# Nanobody mutations against a bacterial toxin

The target is a bacterial toxin with this sequence: MQSMWSSVPSNTYTLAPLAEIDLEEIWFYTFQTWSFAQADNYFRDLLATFEALGAGDRTGRDVDVRPGYLKCPVGSHMVYFRERKDCIEIIRVLHQWQDISQNL

Starting nanobody, numbered sequentially like the target: QVQLVESGGALVQPGGSLRLSCAASGFDVGFSSMRWYRQAPGKEREWVAGIMFLGLYIKYEDSVKGRFTISRDDARNTVYLQMNSLKPEDTAVYYCAKLARNSDNSPALYWGQGTQVTVSS

A model of the two together, with the target as the first chain:
């Protein structure tokens, strides 16, 4: 059984430009609504999920309206991504009430 | 209005070092996602490094990992790219960029004018 006490960041996933902006907006919304500590913690949870998806420790489900895309829930958001040859690409991080056909 | 001014580009020998600077105005670099790009002659502009707002996430293109370091000085409103162990293939015009969103929800980059780095053997 192989040990997984560390992961190498960055080469397990990439962030599309809109996903980077989504993360910024989520951080500021969380900060304004609750606190810096909660914004920082939620942001770290999102990054940990990206690492887990890229490492194969978590799996996504198919996005019915967008073949080739996968999704994985984190808190109040859904992470949308696709698999690439060597990593995954995080495409969007959208609130679960957002219209997928308009935003994806 | 957003303005980015790169400086520090020079001619250096292989194995040398340079530090590029990107002086920003019209916005706060500490609350922005900032990137470095480079464009070699006849090639597409390519991403090199990024630092997300508040320094929460820093990432490098694989060929520069361990050699280049992105950082910022919030008091001077300036982003840096420290380049060590330079190689001839690092020769390019280096651009600083601010990541933003257009009104149509598409990604946008605000660019500086660039600074020339030449690594010659």
């Amino acid at each position: 059984m192989q040990s997984m006490w560390s992961s190498v960041p960055s080469n397990t996933y990439t962030l599309a430009p809109l996903a980077e902006i989504d993360l910024e907006e989520i951080w500021f919304y969380t900060f304004q609504t609750w606190s810096f500590a909660q914004a920082d913690n939620y942001f770290r949870d999102l990054l940990a999920t990206f690492e887990a998806l890229g490492a194969g420790d978590r799996t996504g489900r198919d996005v019915d309206v967008r073949p080739g895309y996968l999704k994985c829930p984190v808190g109040s958001h859904m992470v949308y991504f696709r698999e690439r040859k060597d990593c995954i690409e995080i495409i969007r991080v959208l609130h679960q009430w957002q219209d997928i056909s308009q935003n994806l | 209005q957003v303005q980015l001014v790169e400086s520090g580009g020079a001619l250096v020998q292989p194995g040398g070092s340079l530090r590029l600077s990107c002086a920003a105005s019209g916005f706060d670099v500490g609350f922005s996602s900032m990137r470095w790009y480079r464009q070699a002659p006849g090639k597409e502009r390519e991403w090199v490094a990024g630092i997300m707002f508040l320094g929460l996430y820093i990432k490098y293109e694989d060929s520069v990992k361990g050699r280049f370091t992105i950082s910022r000085d919030d008091a001077r409103n300036t982003v840096y790219l420290q380049m060590n162990s330079l190689k001839p293939e690092d020769t390019a015009v280096y651009y600083c960029a601010k990541l933003a969103r257009n009104s149509d929800n598409s990604p946008a980059l605000y660019w500086g004018q660039g600074t020339q780095v030449t690594v010659s053997s």

Nothing here is measured: every structure and every effect on binding is a computed prediction.

## The interface around target residues 13 to 18

How would Tyr57Asp, in CDR2, change the binder's engagement with the target?

Prediction: Engagement stays about the same. The binder's Tyr57 hydrogen-bonds to target Tyr13 and lies against Tyr13, Leu15 and Leu47, whereas aspartate keeps only the Leu47 contact. Elsewhere, binder Ser33 gains a hydrogen bond to target Glu20, and binder Lys59 settles against target Tyr13, which may offset the loss of the ring. The starting design remains the template, the best design so far, on which each candidate is built.

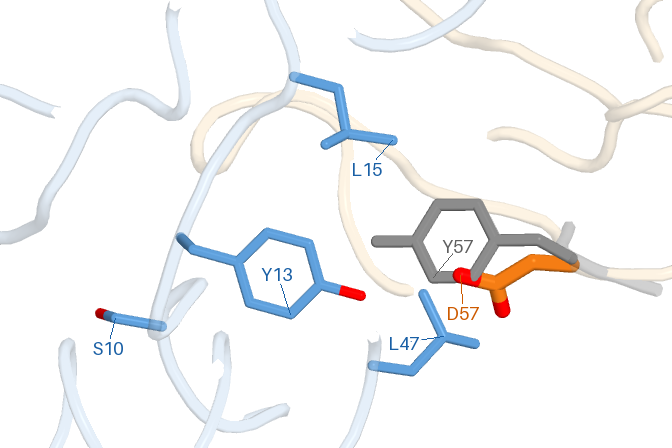
Tyr57Asp, with the old side chain in gray, the new one in orange, and target Ser10, Tyr13, Leu15 and Leu47 in blue. Throughout, dashed lines are the polar contacts of just the one model drawn; the text counts only contacts that most of the models share.

Does Pro107Ala, in CDR3, undermine what the template already does well?

Prediction: No, it builds on it, and modelled binding improves. Proline touches target Pro17 and Leu18, and alanine only Leu18. New contacts appear in CDR2, however: binder Met52 meets target Glu24, binder Tyr57 meets target Phe43, and binder Lys59 hydrogen-bonds to target Asn11. Removing the rigid proline may let the whole binder seat itself better. Pro107Ala joins the template.

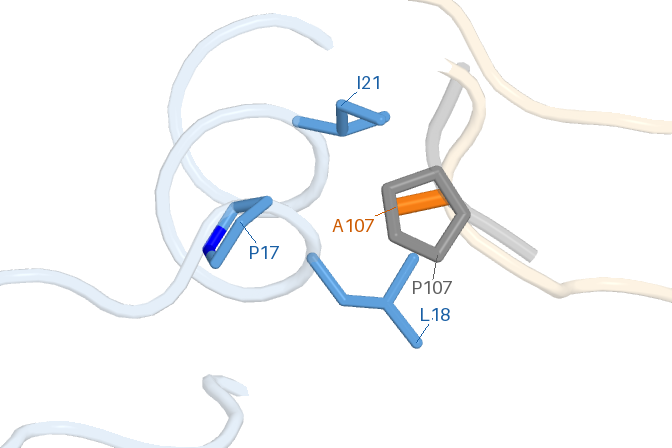
Pro107Ala beside target Pro17, Leu18 and Ile21.

What effect does Leu109Ala, also in CDR3, have on the binder's affinity?

Prediction: There is no discernible effect on computed affinity. Neither side chain makes lasting contact with the target, which probably explains the tolerance. Small changes elsewhere seem to balance out: for example, binder Arg35 gains a hydrogen bond to the backbone of target Leu15, while binder Met52 leaves target Glu24. The template keeps Leu109.

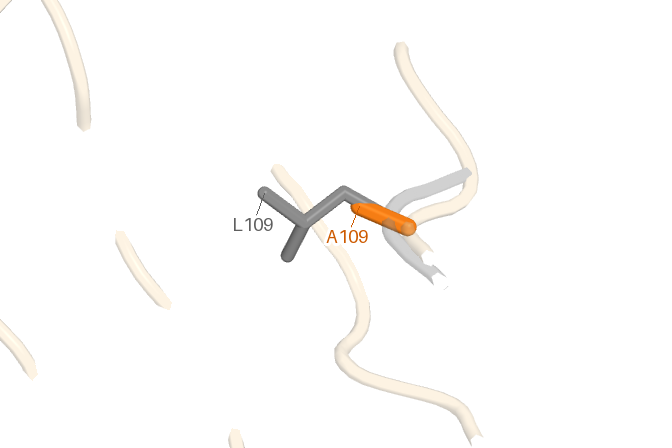
Leu109Ala, with no target residue near enough to be drawn.

## Facing the helix that carries target Glu20

Could Met52Asn, in CDR2, cost the binder some of its grip?

Prediction: Yes, the grip is expected to loosen greatly. In the template, Met52 rests against target Leu23, Glu24 and Phe43, a largely nonpolar surface. This candidate cannot be placed on the target reliably, so its contacts are unknown. A short, polar amide is plausibly a poor substitute for a long, hydrophobic side chain here. Met52 stays.

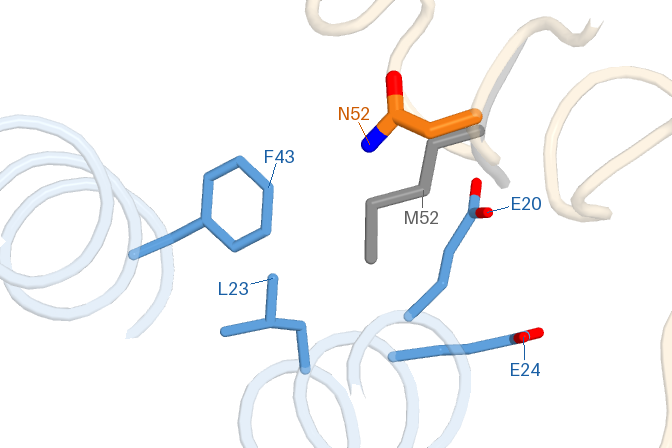
Met52Asn with target Glu20, Leu23, Glu24 and Phe43.

Does Arg35Phe, in CDR1, bring about stronger binding than the template's?

Prediction: No, modelled binding weakens sharply. The binder's Arg35 forms a salt bridge with target Glu20 and leans on target Pro17. No trustworthy bound arrangement emerges with phenylalanine. The ring offers bulk but no positive charge to pair with the glutamate, so the missing salt bridge is a likely cause. The mutation is dropped.

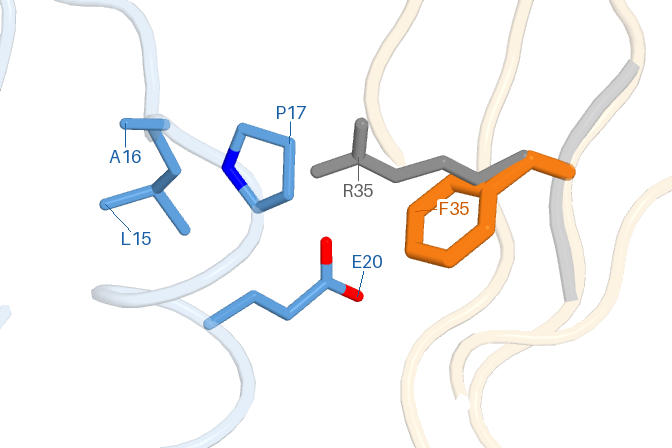
Arg35Phe, laid onto the template's pose, with target Leu15, Ala16, Pro17 and Glu20.

Does Met52Leu, in CDR2, raise binding?

Prediction: It doesn't; it lowers computed binding. Leucine still touches target Leu23 and Phe43, but trades Glu24 for Glu20. Binder Ser33 loses its hydrogen bond to target Glu24, while binder Phe31 picks up target Phe28. Hydrophobicity alone appears insufficient at this position, where the flexible, unbranched methionine may fit better than a branched side chain. The template is unchanged.

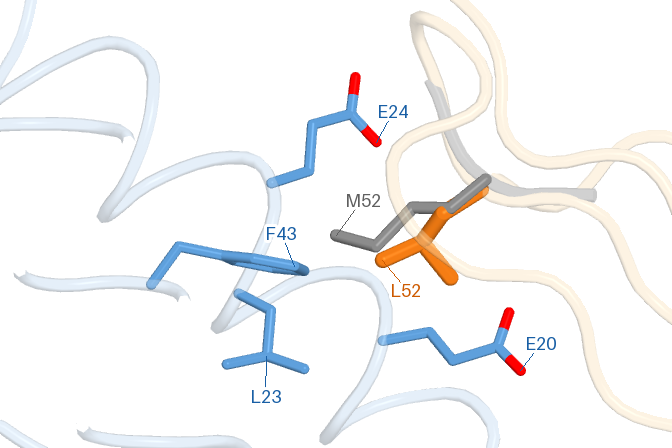
Met52Leu among target Glu20, Leu23, Glu24 and Phe43.

How would Ser33Tyr, in CDR1, change the binder's engagement with the target?

Prediction: It is expected to weaken engagement. The template's Ser33 hydrogen-bonds to target Glu20 and Glu24. Tyrosine also has a hydroxyl, but carries it at the far end of a large ring, which probably cannot fit so close to the helix. The candidate's placement is too uncertain to confirm this. Ser33 is retained.

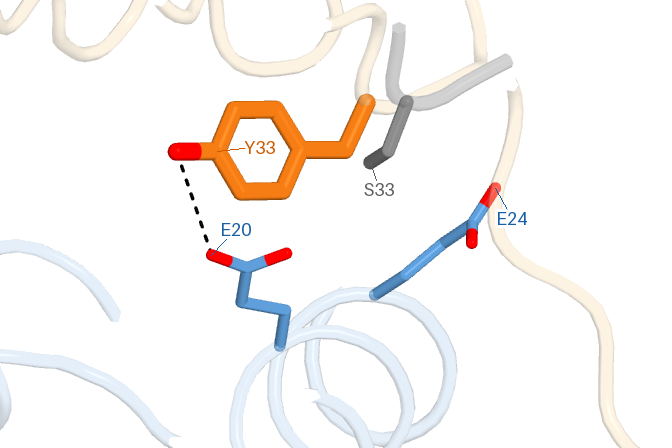
Ser33Tyr next to target Glu20 and Glu24.

Does Arg35Leu, in CDR1, undermine what the template already does well?

Prediction: Yes, it severely undermines modelled binding. Leucine might in principle supply a nonpolar contact with target Pro17, but it cannot replace arginine's salt bridge to target Glu20. As with phenylalanine, no dependable complex is obtained. That a smaller hydrophobic residue also fares badly suggests that ring bulk is not the main problem. Arg35 stays.

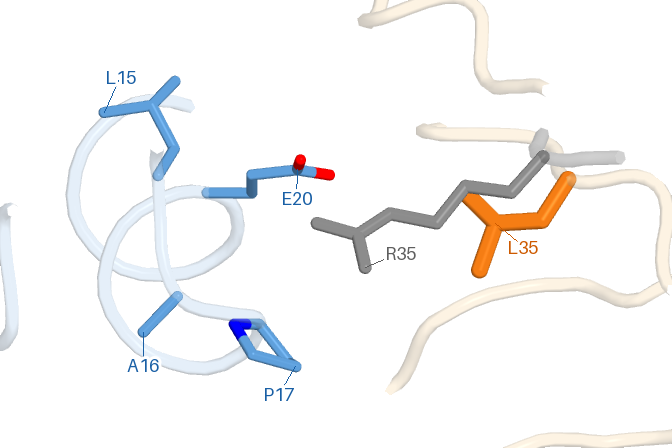
Arg35Leu with target Leu15, Ala16, Pro17 and Glu20.

## Across the helical face, from target Trp27 to Ile21 and Glu20

What effect does Leu56Tyr, in CDR2, have on the binder's affinity?

Prediction: Computed affinity increases. Leucine lies against target Trp27 and Phe43. Tyrosine keeps both, extends to target Asp40 and Arg44, and hydrogen-bonds to Trp27 and Asp40. A ring tipped with a hydroxyl seems well matched to this aromatic patch with its polar rim.

The neighbors adjust too. Binder Phe53 gains target Leu23 and Phe43, binder Met52 gives up target Leu23 and Glu24, and binder Ser33 loses its hydrogen bond to target Glu24 while settling against Glu20. Leu56Tyr is carried forward, making the template Leu56Tyr/Pro107Ala.

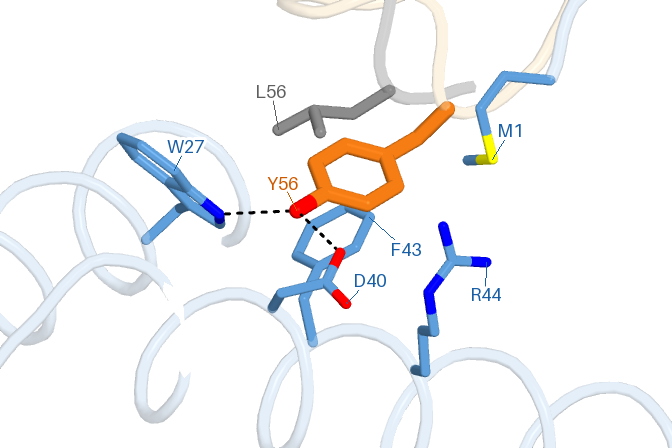
Leu56Tyr with target Trp27, Asp40, Phe43 and Arg44.

Could Asn105Trp, in CDR3, cost the binder some of its grip?

Prediction: No, the modelled grip stays much as before. Asparagine only grazes target Leu18 and Asn103, and tryptophan only brushes target Leu18 and Arg92. Binder Asp104 gains a backbone hydrogen bond to target Arg92, while binder Ala107 loses target Leu18. The position appears too peripheral for a large ring to add much, and the mutation is not kept.

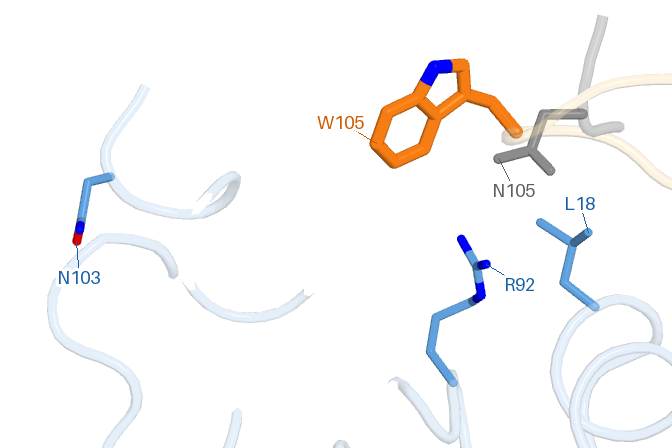
Asn105Trp near target Leu18, Arg92 and Asn103.

Does Arg101Trp, in CDR3, bring about stronger binding than the template's?

Prediction: No, binding is expected to weaken. The binder's Arg101 rests on target Ile21 and forms salt bridges with target Asp22 and Glu25. Tryptophan preserves only the Ile21 contact. It also removes a positive charge that sits near target Arg92, but the salt bridges apparently matter more than any relief from repulsion. Arg101 remains.

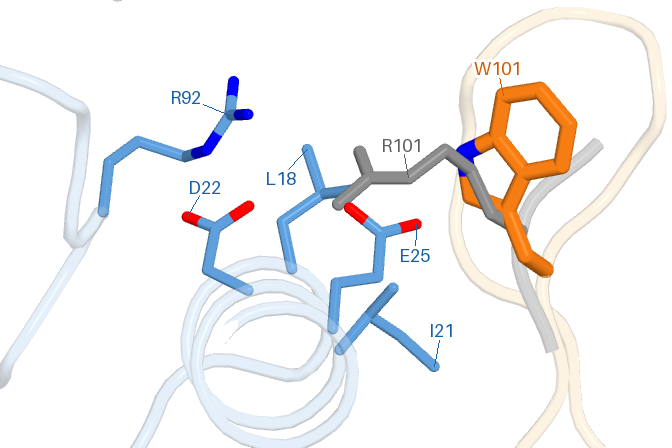
Arg101Trp with target Leu18, Ile21, Asp22, Glu25 and Arg92.

Does Arg35Val, in CDR1, raise binding?

Prediction: It doesn't; computed binding falls steeply. Valine makes no lasting contact with the target, so the salt bridge to target Glu20 is gone, and binder Ser33 no longer nestles against that glutamate. Phenylalanine, leucine and valine differ in size and shape, yet each does much worse than arginine, which points to a need for its charge and reach. The template keeps Arg35.

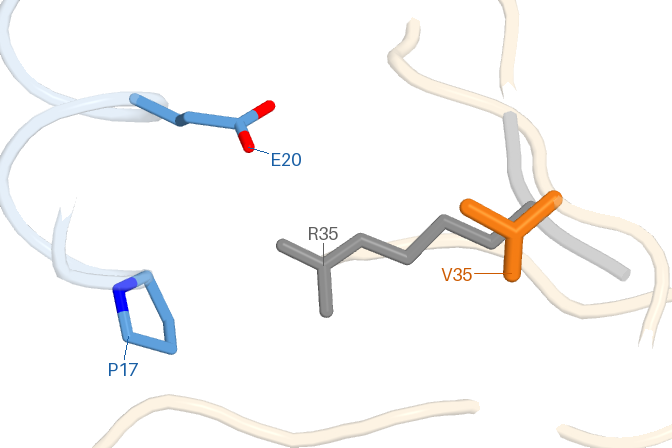
Arg35Val with target Pro17 and Glu20.

## The aromatic patch and the CDR3 rim

How would Phe53Pro, in CDR2, change the binder's engagement with the target?

Prediction: It weakens modelled engagement. The binder's Phe53 spans target Leu23, Glu24, Trp27 and Phe43, whereas proline reaches only Glu24. Binder Met52 regains target Leu23, but that seemingly cannot make up for losing touch with the target's aromatic rings. Proline may also constrain the loop unfavorably. The candidate is set aside.

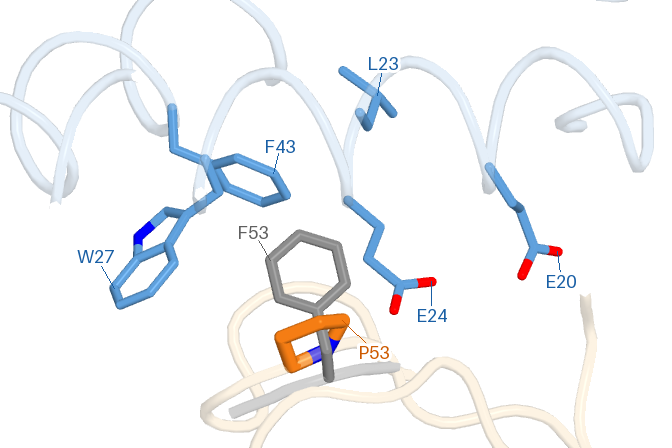
Phe53Pro with target Glu20, Leu23, Glu24, Trp27 and Phe43.

Does Tyr56Asn, in CDR2, undermine what the template already does well?

Prediction: Yes, it undermines computed binding. Tyrosine's hydrogen bonds to target Trp27 and Asp40 disappear, along with its packing against those residues, Phe43 and Arg44. Asparagine finds no stable partner, and the binder shifts on the target. Although an amide can form hydrogen bonds, this one is probably too short to reach and has no ring to cover the patch. Tyr56 stays.

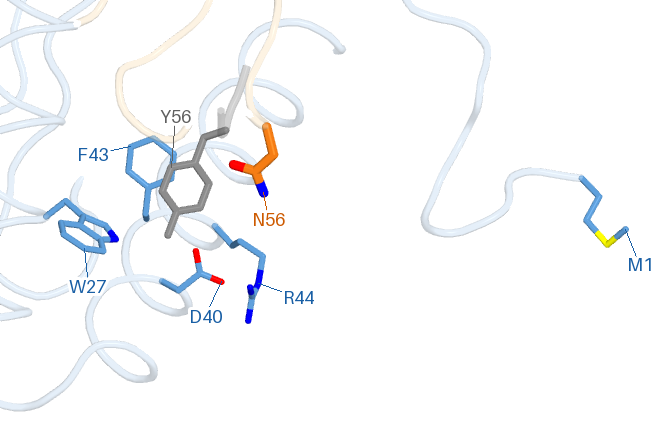
Tyr56Asn with target Trp27, Asp40, Phe43 and Arg44.

What effect does Asn105Asp, in CDR3, have on the binder's affinity?

Prediction: No discernible change in affinity is expected. Asparagine makes glancing contact with target Leu18 and Asn103, and aspartate with Leu18 alone. The new negative charge forms no salt bridge with nearby target Arg92. Together with the tryptophan result, this suggests that binder position 105 contributes little. The template keeps Asn105.

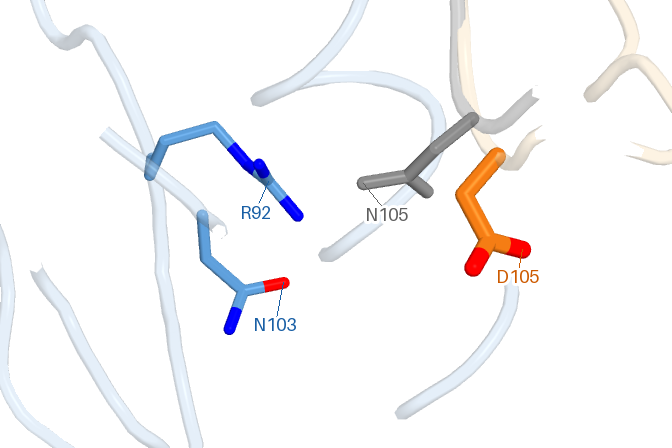
Asn105Asp near target Arg92 and Asn103.

Could Phe53Leu, in CDR2, cost the binder some of its grip?

Prediction: No, the modelled grip tightens. Leucine holds on to target Glu24, Trp27 and Phe43, gives up Leu23 and adds Phe28. Binder Met52 moves from target Phe43 to Leu23, and binder Leu54 gains target Phe36, though binder Ser33 packs less closely against target Glu20. Set beside the proline result, this suggests that the position needs hydrophobic reach but not an aromatic ring, and that leucine lets its neighbors pack better. Phe53Leu is carried forward.

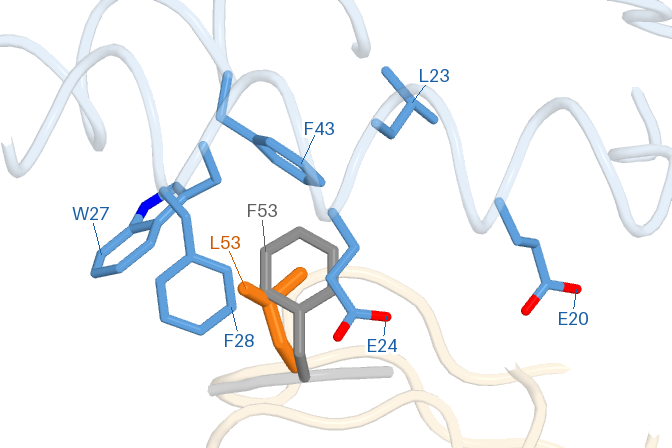
Phe53Leu with target Leu23, Glu24, Trp27, Phe28 and Phe43.

## The whole interface

The best design overall is Phe53Leu/Leu56Tyr/Pro107Ala. It is predicted to bind far better than the starting nanobody, with moderate confidence in the modelled interface.

Its sequence: QVQLVESGGALVQPGGSLRLSCAASGFDVGFSSMRWYRQAPGKEREWVAGIMLLGYYIKYEDSVKGRFTISRDDARNTVYLQMNSLKPEDTAVYYCAKLARNSDNSAALYWGQGTQVTVSS

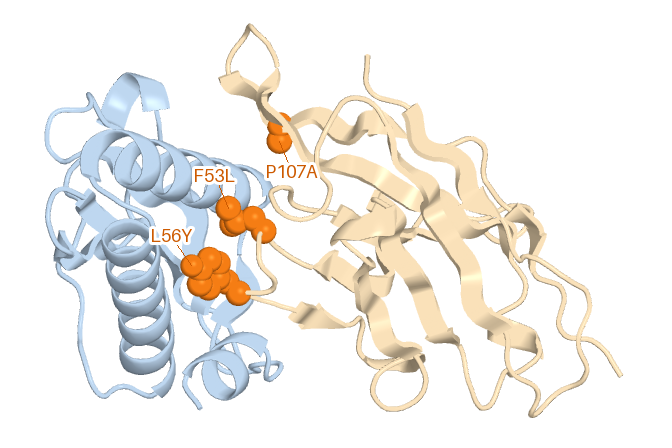
The final complex, with the target in pale blue, the binder in pale orange, and the side chains changed by Phe53Leu/Leu56Tyr/Pro107Ala as orange spheres.

The predictions favor a binder that pairs with the target's acidic helix through long, positive side chains: Arg35 for target Glu20, and Arg101 for target Asp22 and Glu25. A small hydrogen-bonding residue, binder Ser33, also serves target Glu20.

Against the patch formed by target Leu23, Trp27, Phe28 and Phe43, they favor a flexible methionine at binder position 52, leucine at 53, and tyrosine at 56, where it can both pack and hydrogen-bond to target Trp27 and Asp40. Beside target Leu18, alanine is preferred to proline at binder position 107. The mutations tried at binder positions 57, 105 and 109 make little predicted difference.

Above all, the predictions favor avoiding a hydrophobic replacement for binder Arg35 or a short, polar one for Met52. They also weigh against leucine at 52, a bulky ring at 33, proline at 53, a short amide at 56 and loss of the positive charge at 101.